Side-chain changes in a minibinder against a Streptomyces DUF2690 protein

The target was a DUF2690 domain-containing protein from Streptomyces.

Target sequence: MKCSGADCAGRDPEAMGCGGPLAVTVARVRVGTVGVEVRHSAACSASWARITGAAPGDTVSVEVAGATERATVPEGADTAATETDAYTPMLAVAPRAAARACGTLADGTRACATGRWDPRGGRAERSARTGGSEPDHKGVGIQEGPGRIA

Starting binder: QKDTFYKEFKFFLDDDDGDYEPQEIEFIFPVPSNLSKKELRSILYKKIKEVKNLNGISSVEEFEEAIDEYLKQ

A model of the two together, with the target as the first chain:
Amino acid sequence: MKCSGADCAGRDPEAMGCGGPLAVTVARVRVGTVGVEVRHSAACSASWARITGAAPGDTVSVEVAGATERATVPEGADTAATETDAYTPMLAVAPRAAARACGTLADGTRACATGRWDPRGGRAERSARTGGSEPDHKGVGIQEGPGRIA
Amino acid sequence: QKDTFYKEFKFFLDDDDGDYEPQEIEFIFPVPSNLSKKELRSILYKKIKEVKNLNGISSVEEFEEAIDEYLKQ
Repeated sequence: MKCSGADCAGRDPEAMGCGGPLAVTVARVRVGTVGVEVRHSAACSASWARITGAAPGDTVSVEVAGATERATVPEGADTAATETDAYTPMLAVAPRAAARACGTLADGTRACATGRWDPRGGRAERSARTGGSEPDHKGVGIQEGPGRIA
Repeated sequence: QKDTFYKEFKFFLDDDDGDYEPQEIEFIFPVPSNLSKKELRSILYKKIKEVKNLNGISSVEEFEEAIDEYLKQ
């Protein structure tokens, strides 16, 4: 690993050796063909976002503690291949800190997933189930947002 | 200021299984602002079914209830 924690912020997870099969997905959402993931490297103490199955111009972002990194699915290079994937630079994450990834598609659809890393493996476990035998909250909902021109 | 042609609708789910910190997912999609109530309900129901199946979410009824409650306003 070529960085750890704050040293990784703004840096490419693949170039720093933080990505690949040793990274884990701590949150995920799918819409249509598109997947959006929060990726995490315990070795680098950093997270980033990945978008897959998307199209050129689609974007992906990651947010941790008010900091944000973004990437855009590139237009094809000199080849005929259509680009479908992108990933953001890294943000440093403390244990159990939440990271939120969002994908934004050309039609204005957005999909977001938020997750936390637990040093003992993958998705963060609740601390010691203190005080409660049941979830603090559960729910689904719908909200109307501000209008926009598409 | 621009004219508004679309409304954004946000669906959200906290997946709290009691043993882990919640994983939160959200979907925000634009819907034309000039739809009838019947058309809007149909589109929202369809969108929920599409994303629910893709994400392994078990509760269709809760989303449908939330849509119907919103449409009463």

All structures and outcomes here came from computed predictions of the interface, not from affinity measurements.

Candidate 1. D16P replaced a binder loop aspartate that formed a salt bridge with target Arg126. The predicted effect was positive, and this became the reference. Pro16 only grazed target Lys138, and binder Asp19 and Tyr20 lost their hydrogen bonds to Arg126, while binder Phe12 gained packing on target Gly139. Proline restricts the backbone, so the benefit may have come from loop shape.

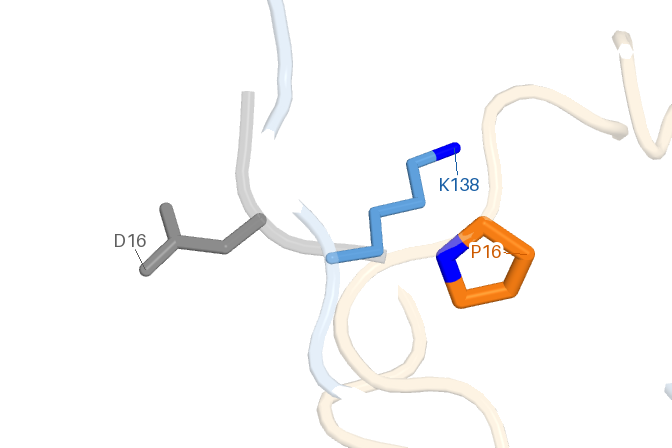
D16P beside target Lys138, with the old side chain in gray, the new one in orange and target residues in blue. The close-ups each come from a single predicted structure, whose polar contacts are dashed; the text counts only contacts that most of the models share.

Candidate 2. I28S changed a residue in the binder's second strand that packed on target Arg110 and shared a backbone hydrogen bond with it. Predicted affinity decreased. Serine kept the bond but lost the packing, and binder Phe29 lost contact with target Thr109. A small polar group probably could not cover the aliphatic part of the arginine.

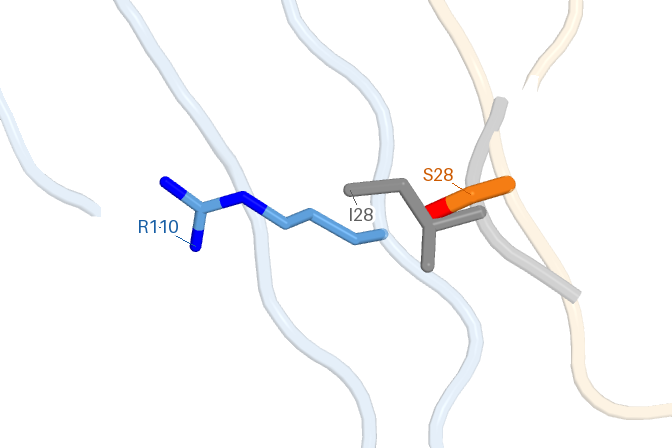
I28S with target Arg110.

Candidate 3. E24L+F27M altered the same strand, where Glu24 paired through its backbone with target Thr114 and Phe27 packed on target Val29 and Ala111. The candidate came out far behind in the prediction, with no reliable binding pose. Losing the aromatic ring may have mattered, but the changes were not separated.

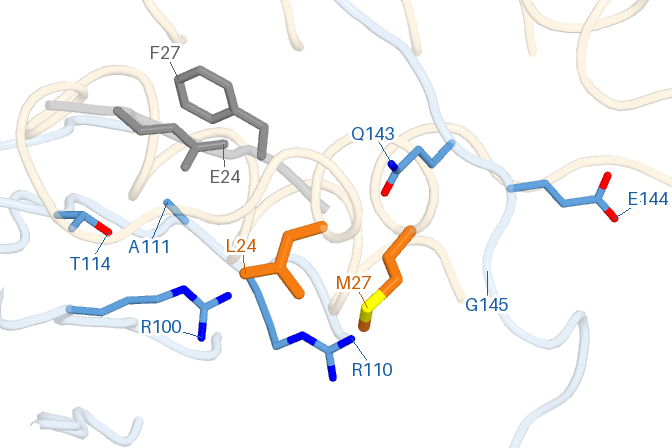
E24L+F27M with target Arg110, Ala111 and Thr114.

Candidate 4. Y20L+Q23A changed the loop between the binder's strands. Tyr20 rested on target Thr25, and Gln23 brushed target Thr114. The result was a large predicted loss, and the binder could not be placed with confidence. Such modest contacts did not explain so large an effect.

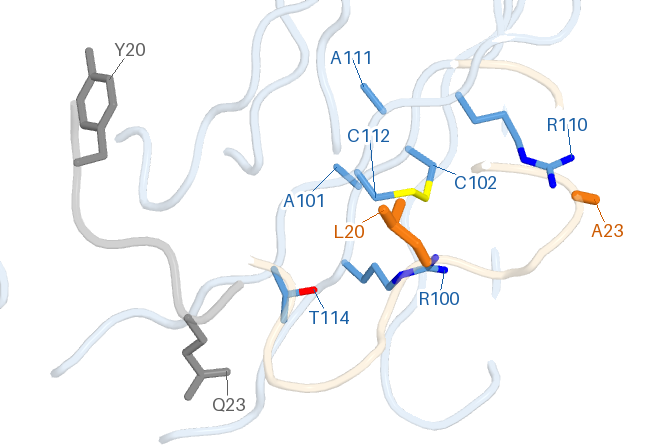
Y20L+Q23A with target Ala111, Cys112 and Thr114.

Candidate 5. D14Q+F27W combined changes in both binder strands. Asp14 lightly touched target Lys138 and Gly139, while Phe27 lay against target Val29 and Ala111. Predicted affinity was essentially unchanged, so the reference stayed. Gln14 made a backbone hydrogen bond with Gly139, and Trp27 packed on target Val29 and Val31 and hydrogen-bonded to the backbone of target Arg30. This hydrophobic patch apparently had room for a larger ring.

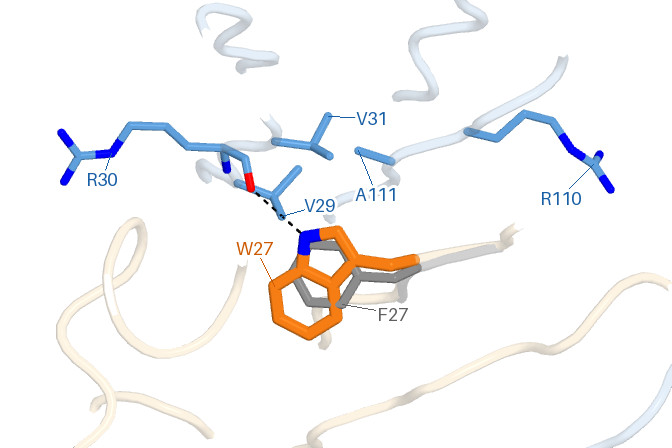
F27W with target Val29, Arg30 and Val31.

Candidate 6. In F5I+E26H, the binder's loop residue Phe5 had skimmed target Arg148 and Ile149, and its strand residue Glu26 had formed a salt bridge with target Arg100 and a backbone bond with target Cys112. The predicted effect was strongly negative, leaving the pose uncertain. Histidine lacks the negative charge that complemented Arg100, a plausible cause, though F5I could also have contributed.

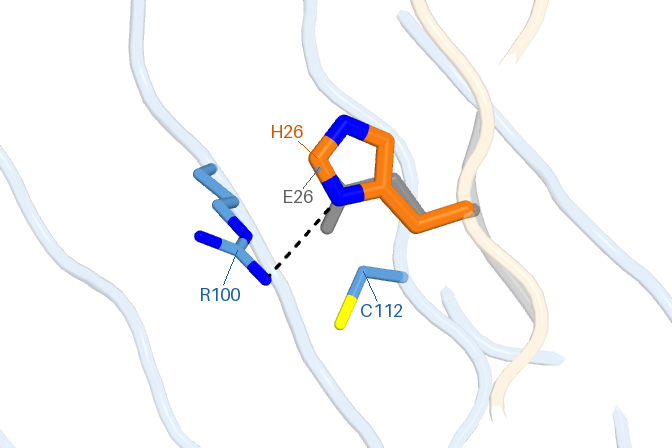
E26H with target Arg100 and Cys112.

Candidate 7. F5I+E8M paired the same Phe5 change with replacement of Glu8, which sat in the binder's first strand, salt-bridged to target Arg110 and backbone-bonded to target Gly145. Predicted affinity fell sharply, and no dependable pose emerged. Neutral methionine cannot form that salt bridge, but F5I again clouded the attribution.

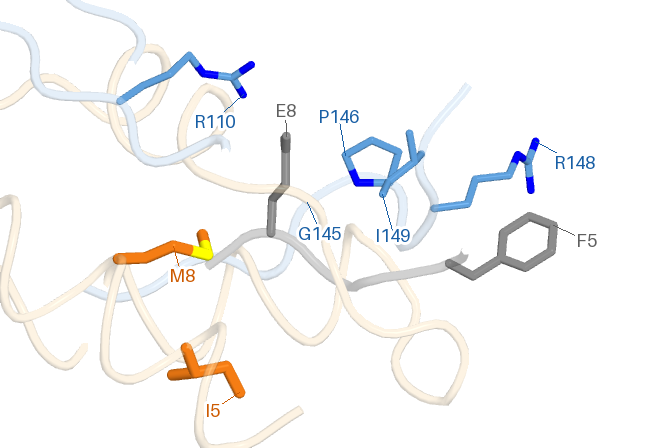
F5I+E8M with target Arg110, Gly145, Arg148 and Ile149.

Candidate 8. D19G+P22G replaced binder loop residues that made only glancing contact, Asp19 with target Arg28 and Pro22 with target Thr114. This pair came out ahead in the prediction and became the reference. The glycines themselves touched little, but binder Tyr20 gained a backbone bond with target Val26 and packing on target Trp117, while binder Phe12 traded target Val140 for Ile142. Added flexibility may have let the loop settle against the target.

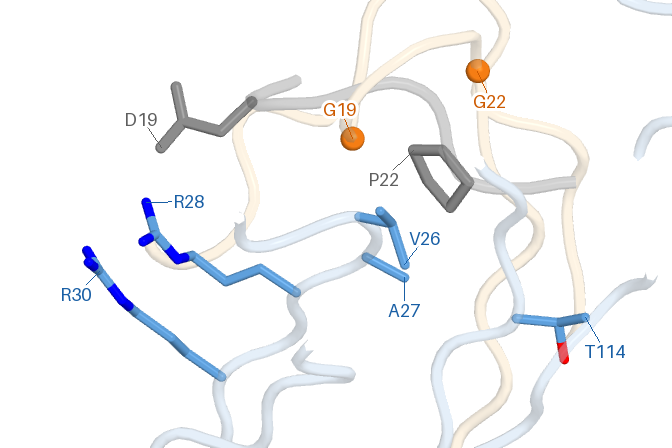
D19G+P22G with target Val26, Ala27, Arg28 and Thr114.

Candidate 9. I28V shortened the binder side chain lying on target Arg110. The prediction was about level with the reference, which was retained. Valine preserved both the packing and the backbone bond, and binder Pro30 gained contact with target Thr109. Unlike serine, it is branched and hydrophobic, which seemed to be sufficient.

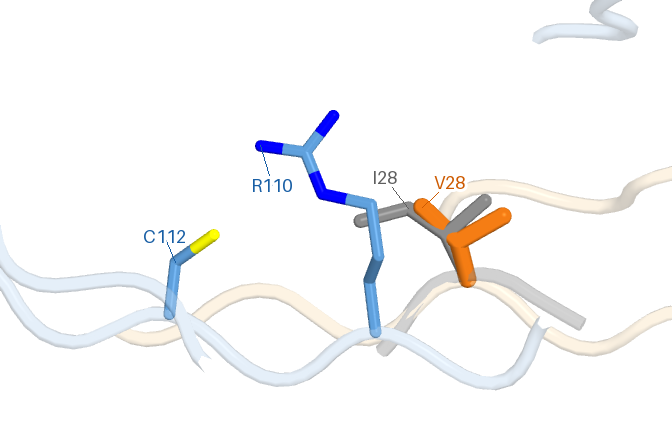
I28V with target Arg110 and Cys112.

Candidate 10. K7D+F27R changed binder Lys7, which packed on and salt-bridged to target Glu144, and binder Phe27, on target Val29 and Ala111. The pair was expected to reduce affinity greatly and yielded no credible pose. Aspartate would face a like charge, and arginine would bring charge into a hydrophobic patch. Either could have been responsible.

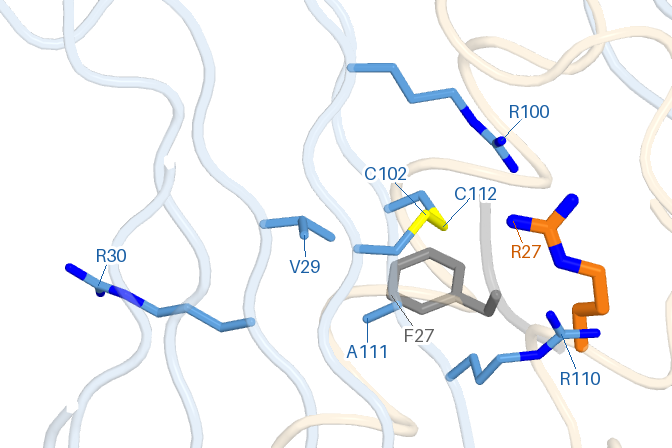
F27R with target Val29, Arg30 and Ala111.

Candidate 11. E8K+Y20E replaced binder Glu8, now salt-bridged to target Arg110 and Arg148, and binder Tyr20, which packed on and hydrogen-bonded to target Val26 and Trp117. The outcome was a predicted loss. The pose shifted: Lys8 held no stable contact, Glu20 barely reached target Asp118, and binder Phe9 lost its packing on target Ile142 and Glu144. Repulsion from the arginines and removal of the ring were both plausible causes.

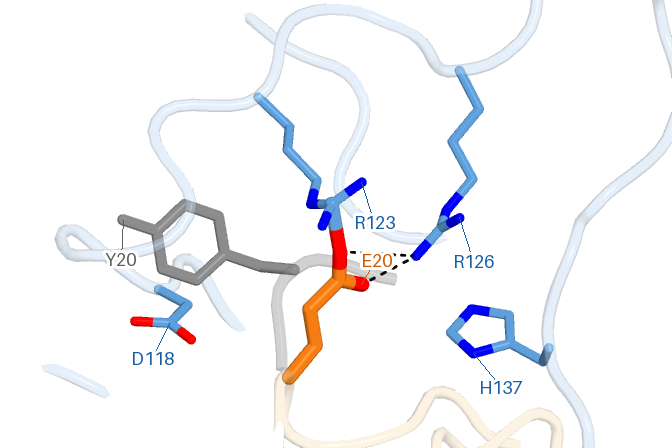
Y20E with target Asp118, Arg123 and Arg126.

Candidate 12. F29N changed the binder strand residue that packed on target Thr109. Predicted affinity decreased steeply, and the binder had no well-defined placement. As a lone change, it showed that this position mattered. The ring may have supported the binder's own fold as well as the contact, roles that a small amide would fill poorly.

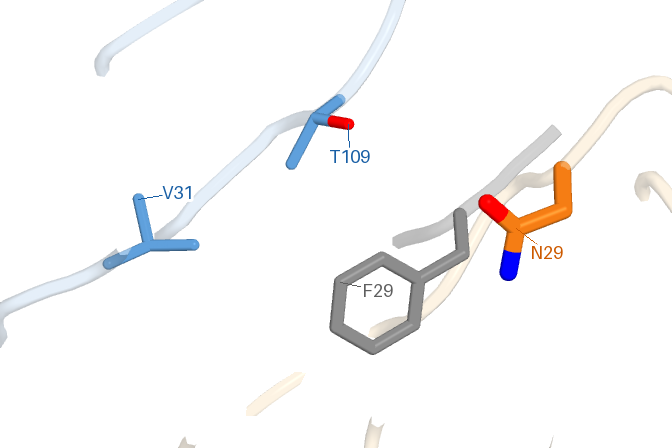
F29N with target Val31 and Thr109.

Candidate 13. E24M changed a binder residue that met target Thr114 through a backbone hydrogen bond. The predicted effect was neutral, and the change was not kept. Methionine made the same bond, so the acid appeared dispensable. This made F27M the likelier culprit in candidate 3, although leucine might behave differently from methionine.

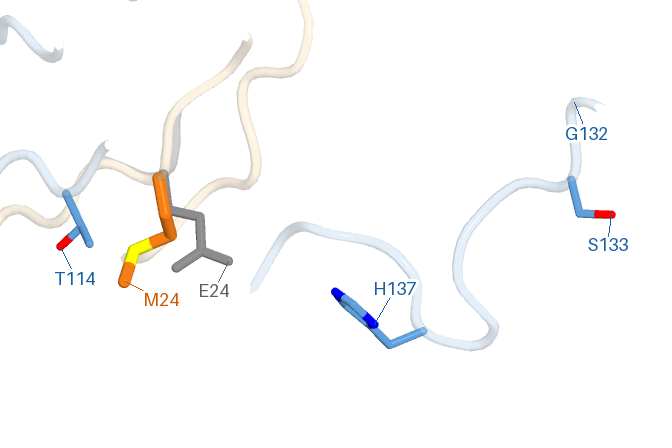
E24M with target Thr114 and His137.

Candidate 14. F5A+E26F replaced binder Phe5, now packed on target Ile149, and binder Glu26, the partner of target Arg100. It finished far behind in the prediction. Ala5 made no lasting contact, and Phe26 kept the backbone bond to target Cys112 and packed on it and Arg100, without a salt bridge. The pose moved, and binder Tyr20 left target Val26 and Trp117. The new packing apparently could not offset the combined losses.

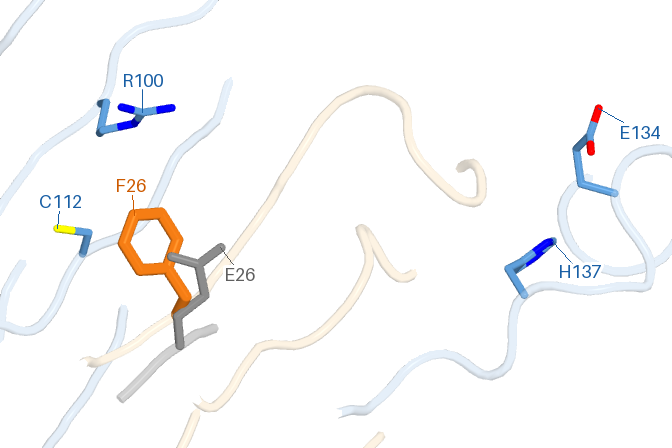
E26F with target Arg100 and Cys112.

Candidate 15. Y20I+E21P changed binder Tyr20, on target Val26 and Trp117, and binder Glu21, which touched target Gly122 and lay against the like charge of target Asp118. The pair was expected to enhance affinity and became the reference. Ile20 packed along target Thr25, Val26, Ala27 and Arg28, Pro21 grazed target Arg123, and binder Asp15 gained a salt bridge with target Arg126. Relieved repulsion and a better-seated loop may both have helped. Hydrophobicity alone seemed insufficient, given the result with Leu20 in candidate 4, albeit in a different loop.

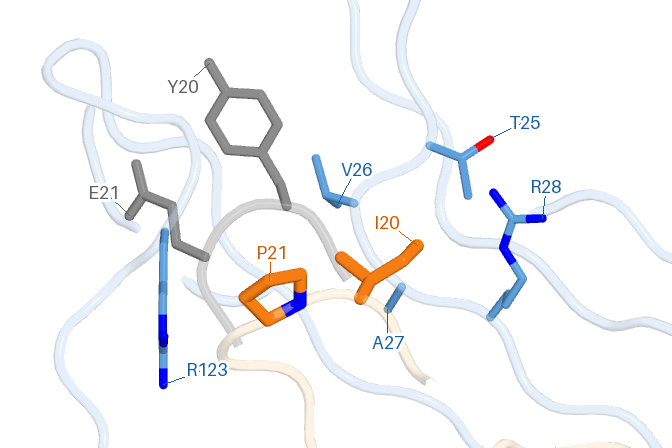
Y20I+E21P with target Thr25, Val26, Ala27, Arg28 and Arg123.

Candidate 16. D17E+G18L enlarged neighboring binder loop residues. Asp17 formed a salt bridge with target Lys138, whereas Gly18 had no consistent contact. The predicted effect was negative. Neither new side chain engaged the target steadily, so keeping the charge did not keep the salt bridge. The longer acid may have fitted poorly, or the turn may have needed glycine.

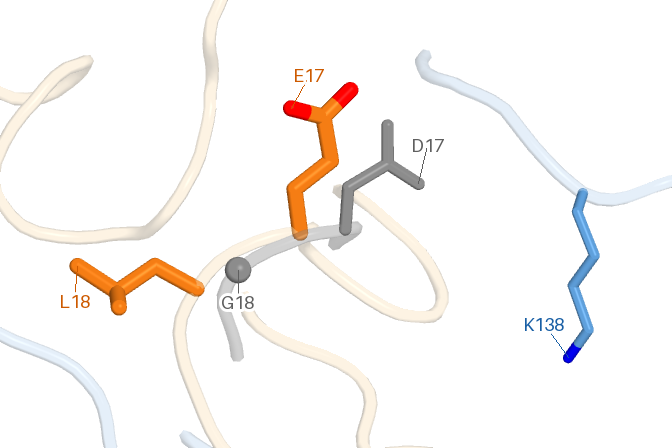
D17E+G18L with target Lys138.

Candidate 17. I28S+L54I changed binder Ile28, on target Arg110, and Leu54, which packed from the binder's first helix onto target Arg30, Val31 and Gly32. A large predicted loss followed. Ser28 kept only its backbone bond, Ile54 lost Val31, and binder Phe29 lost target Thr109. Packing was thus thinned at both changed sites, which probably explained the decline.

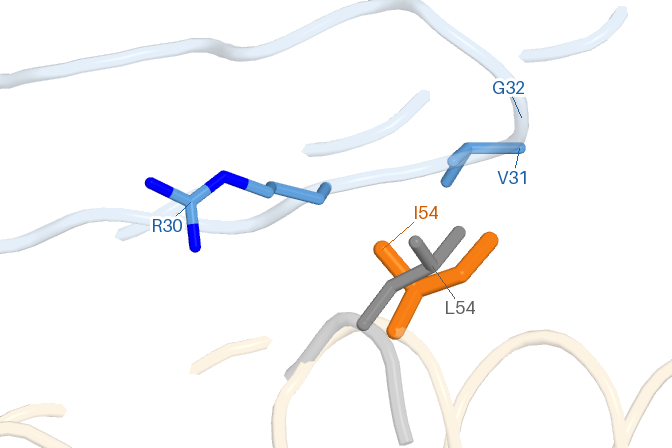
L54I with target Arg30, Val31 and Gly32.

Candidate 18. I28S alone again replaced the binder isoleucine covering target Arg110, this time in the current reference. Predicted affinity decreased, and the reference stood. The packing on Arg110 disappeared, as did that of binder Phe29 on target Thr109, echoing candidate 2. The loss was milder than in candidate 17, suggesting that L54I had carried its own cost.

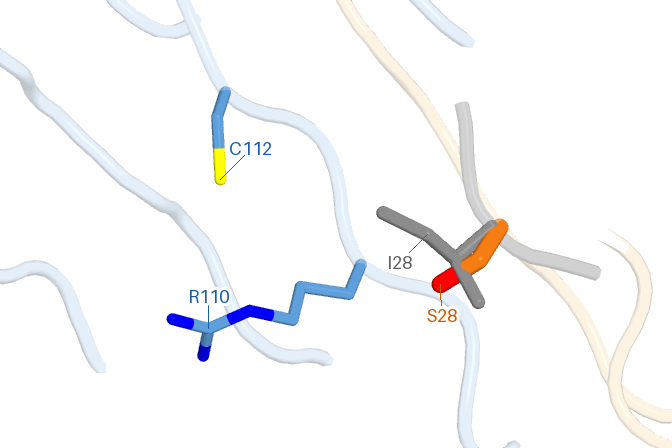
I28S with target Arg110 and Cys112.

The best design was candidate 15, which carried D16P+D19G+Y20I+E21P+P22G, all in the loop between the binder's strands. It came out far ahead of the start in the prediction, with a confidently modelled interface.

Final binder: QKDTFYKEFKFFLDDPDGGIPGQEIEFIFPVPSNLSKKELRSILYKKIKEVKNLNGISSVEEFEEAIDEYLKQ

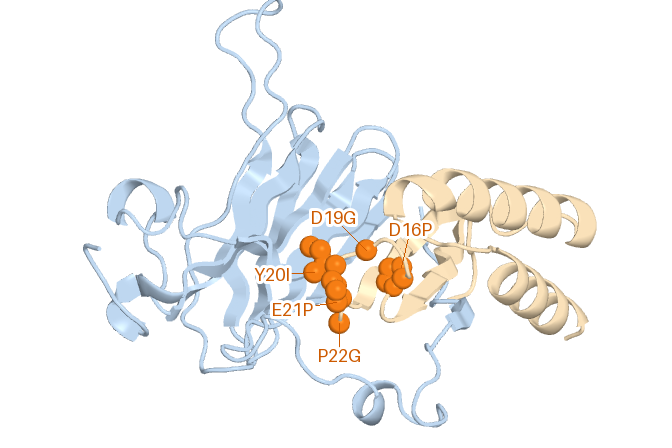
The final complex, with the target in pale blue, the binder in pale orange and the side chains that differ from the start as orange spheres.

Overall, the predictions favored a binder whose strands paired through their backbones with the target, the first along target Gly139 to Arg148 and the second along target Arg110 to Thr114. Binder Phe9, Phe11, Phe12 and Leu13, never varied, covered target Val140 and Ile142. The clearest side-chain preferences were for a branched hydrophobic residue at binder position 28, against target Arg110, and for phenylalanine over asparagine at 29, against target Thr109. Position 24 tolerated methionine.

Evidence from combined changes favored an aromatic ring at binder position 27 by target Val29, leucine at 54 by target Val31, and retention of Phe5. It also supported complementary charges: binder Lys7 for target Glu144, Glu8 near the target's Arg110 and Arg148, Asp17 for target Lys138, and Glu26 for target Arg100. The connecting loop did best with prolines at 16 and 21, glycines at 18, 19 and 22, and Ile20 lying along target Thr25 to Arg28. The predictions argued against small polar or charged residues at the packing positions, like charges facing each other, and added bulk in the turn at 17 and 18.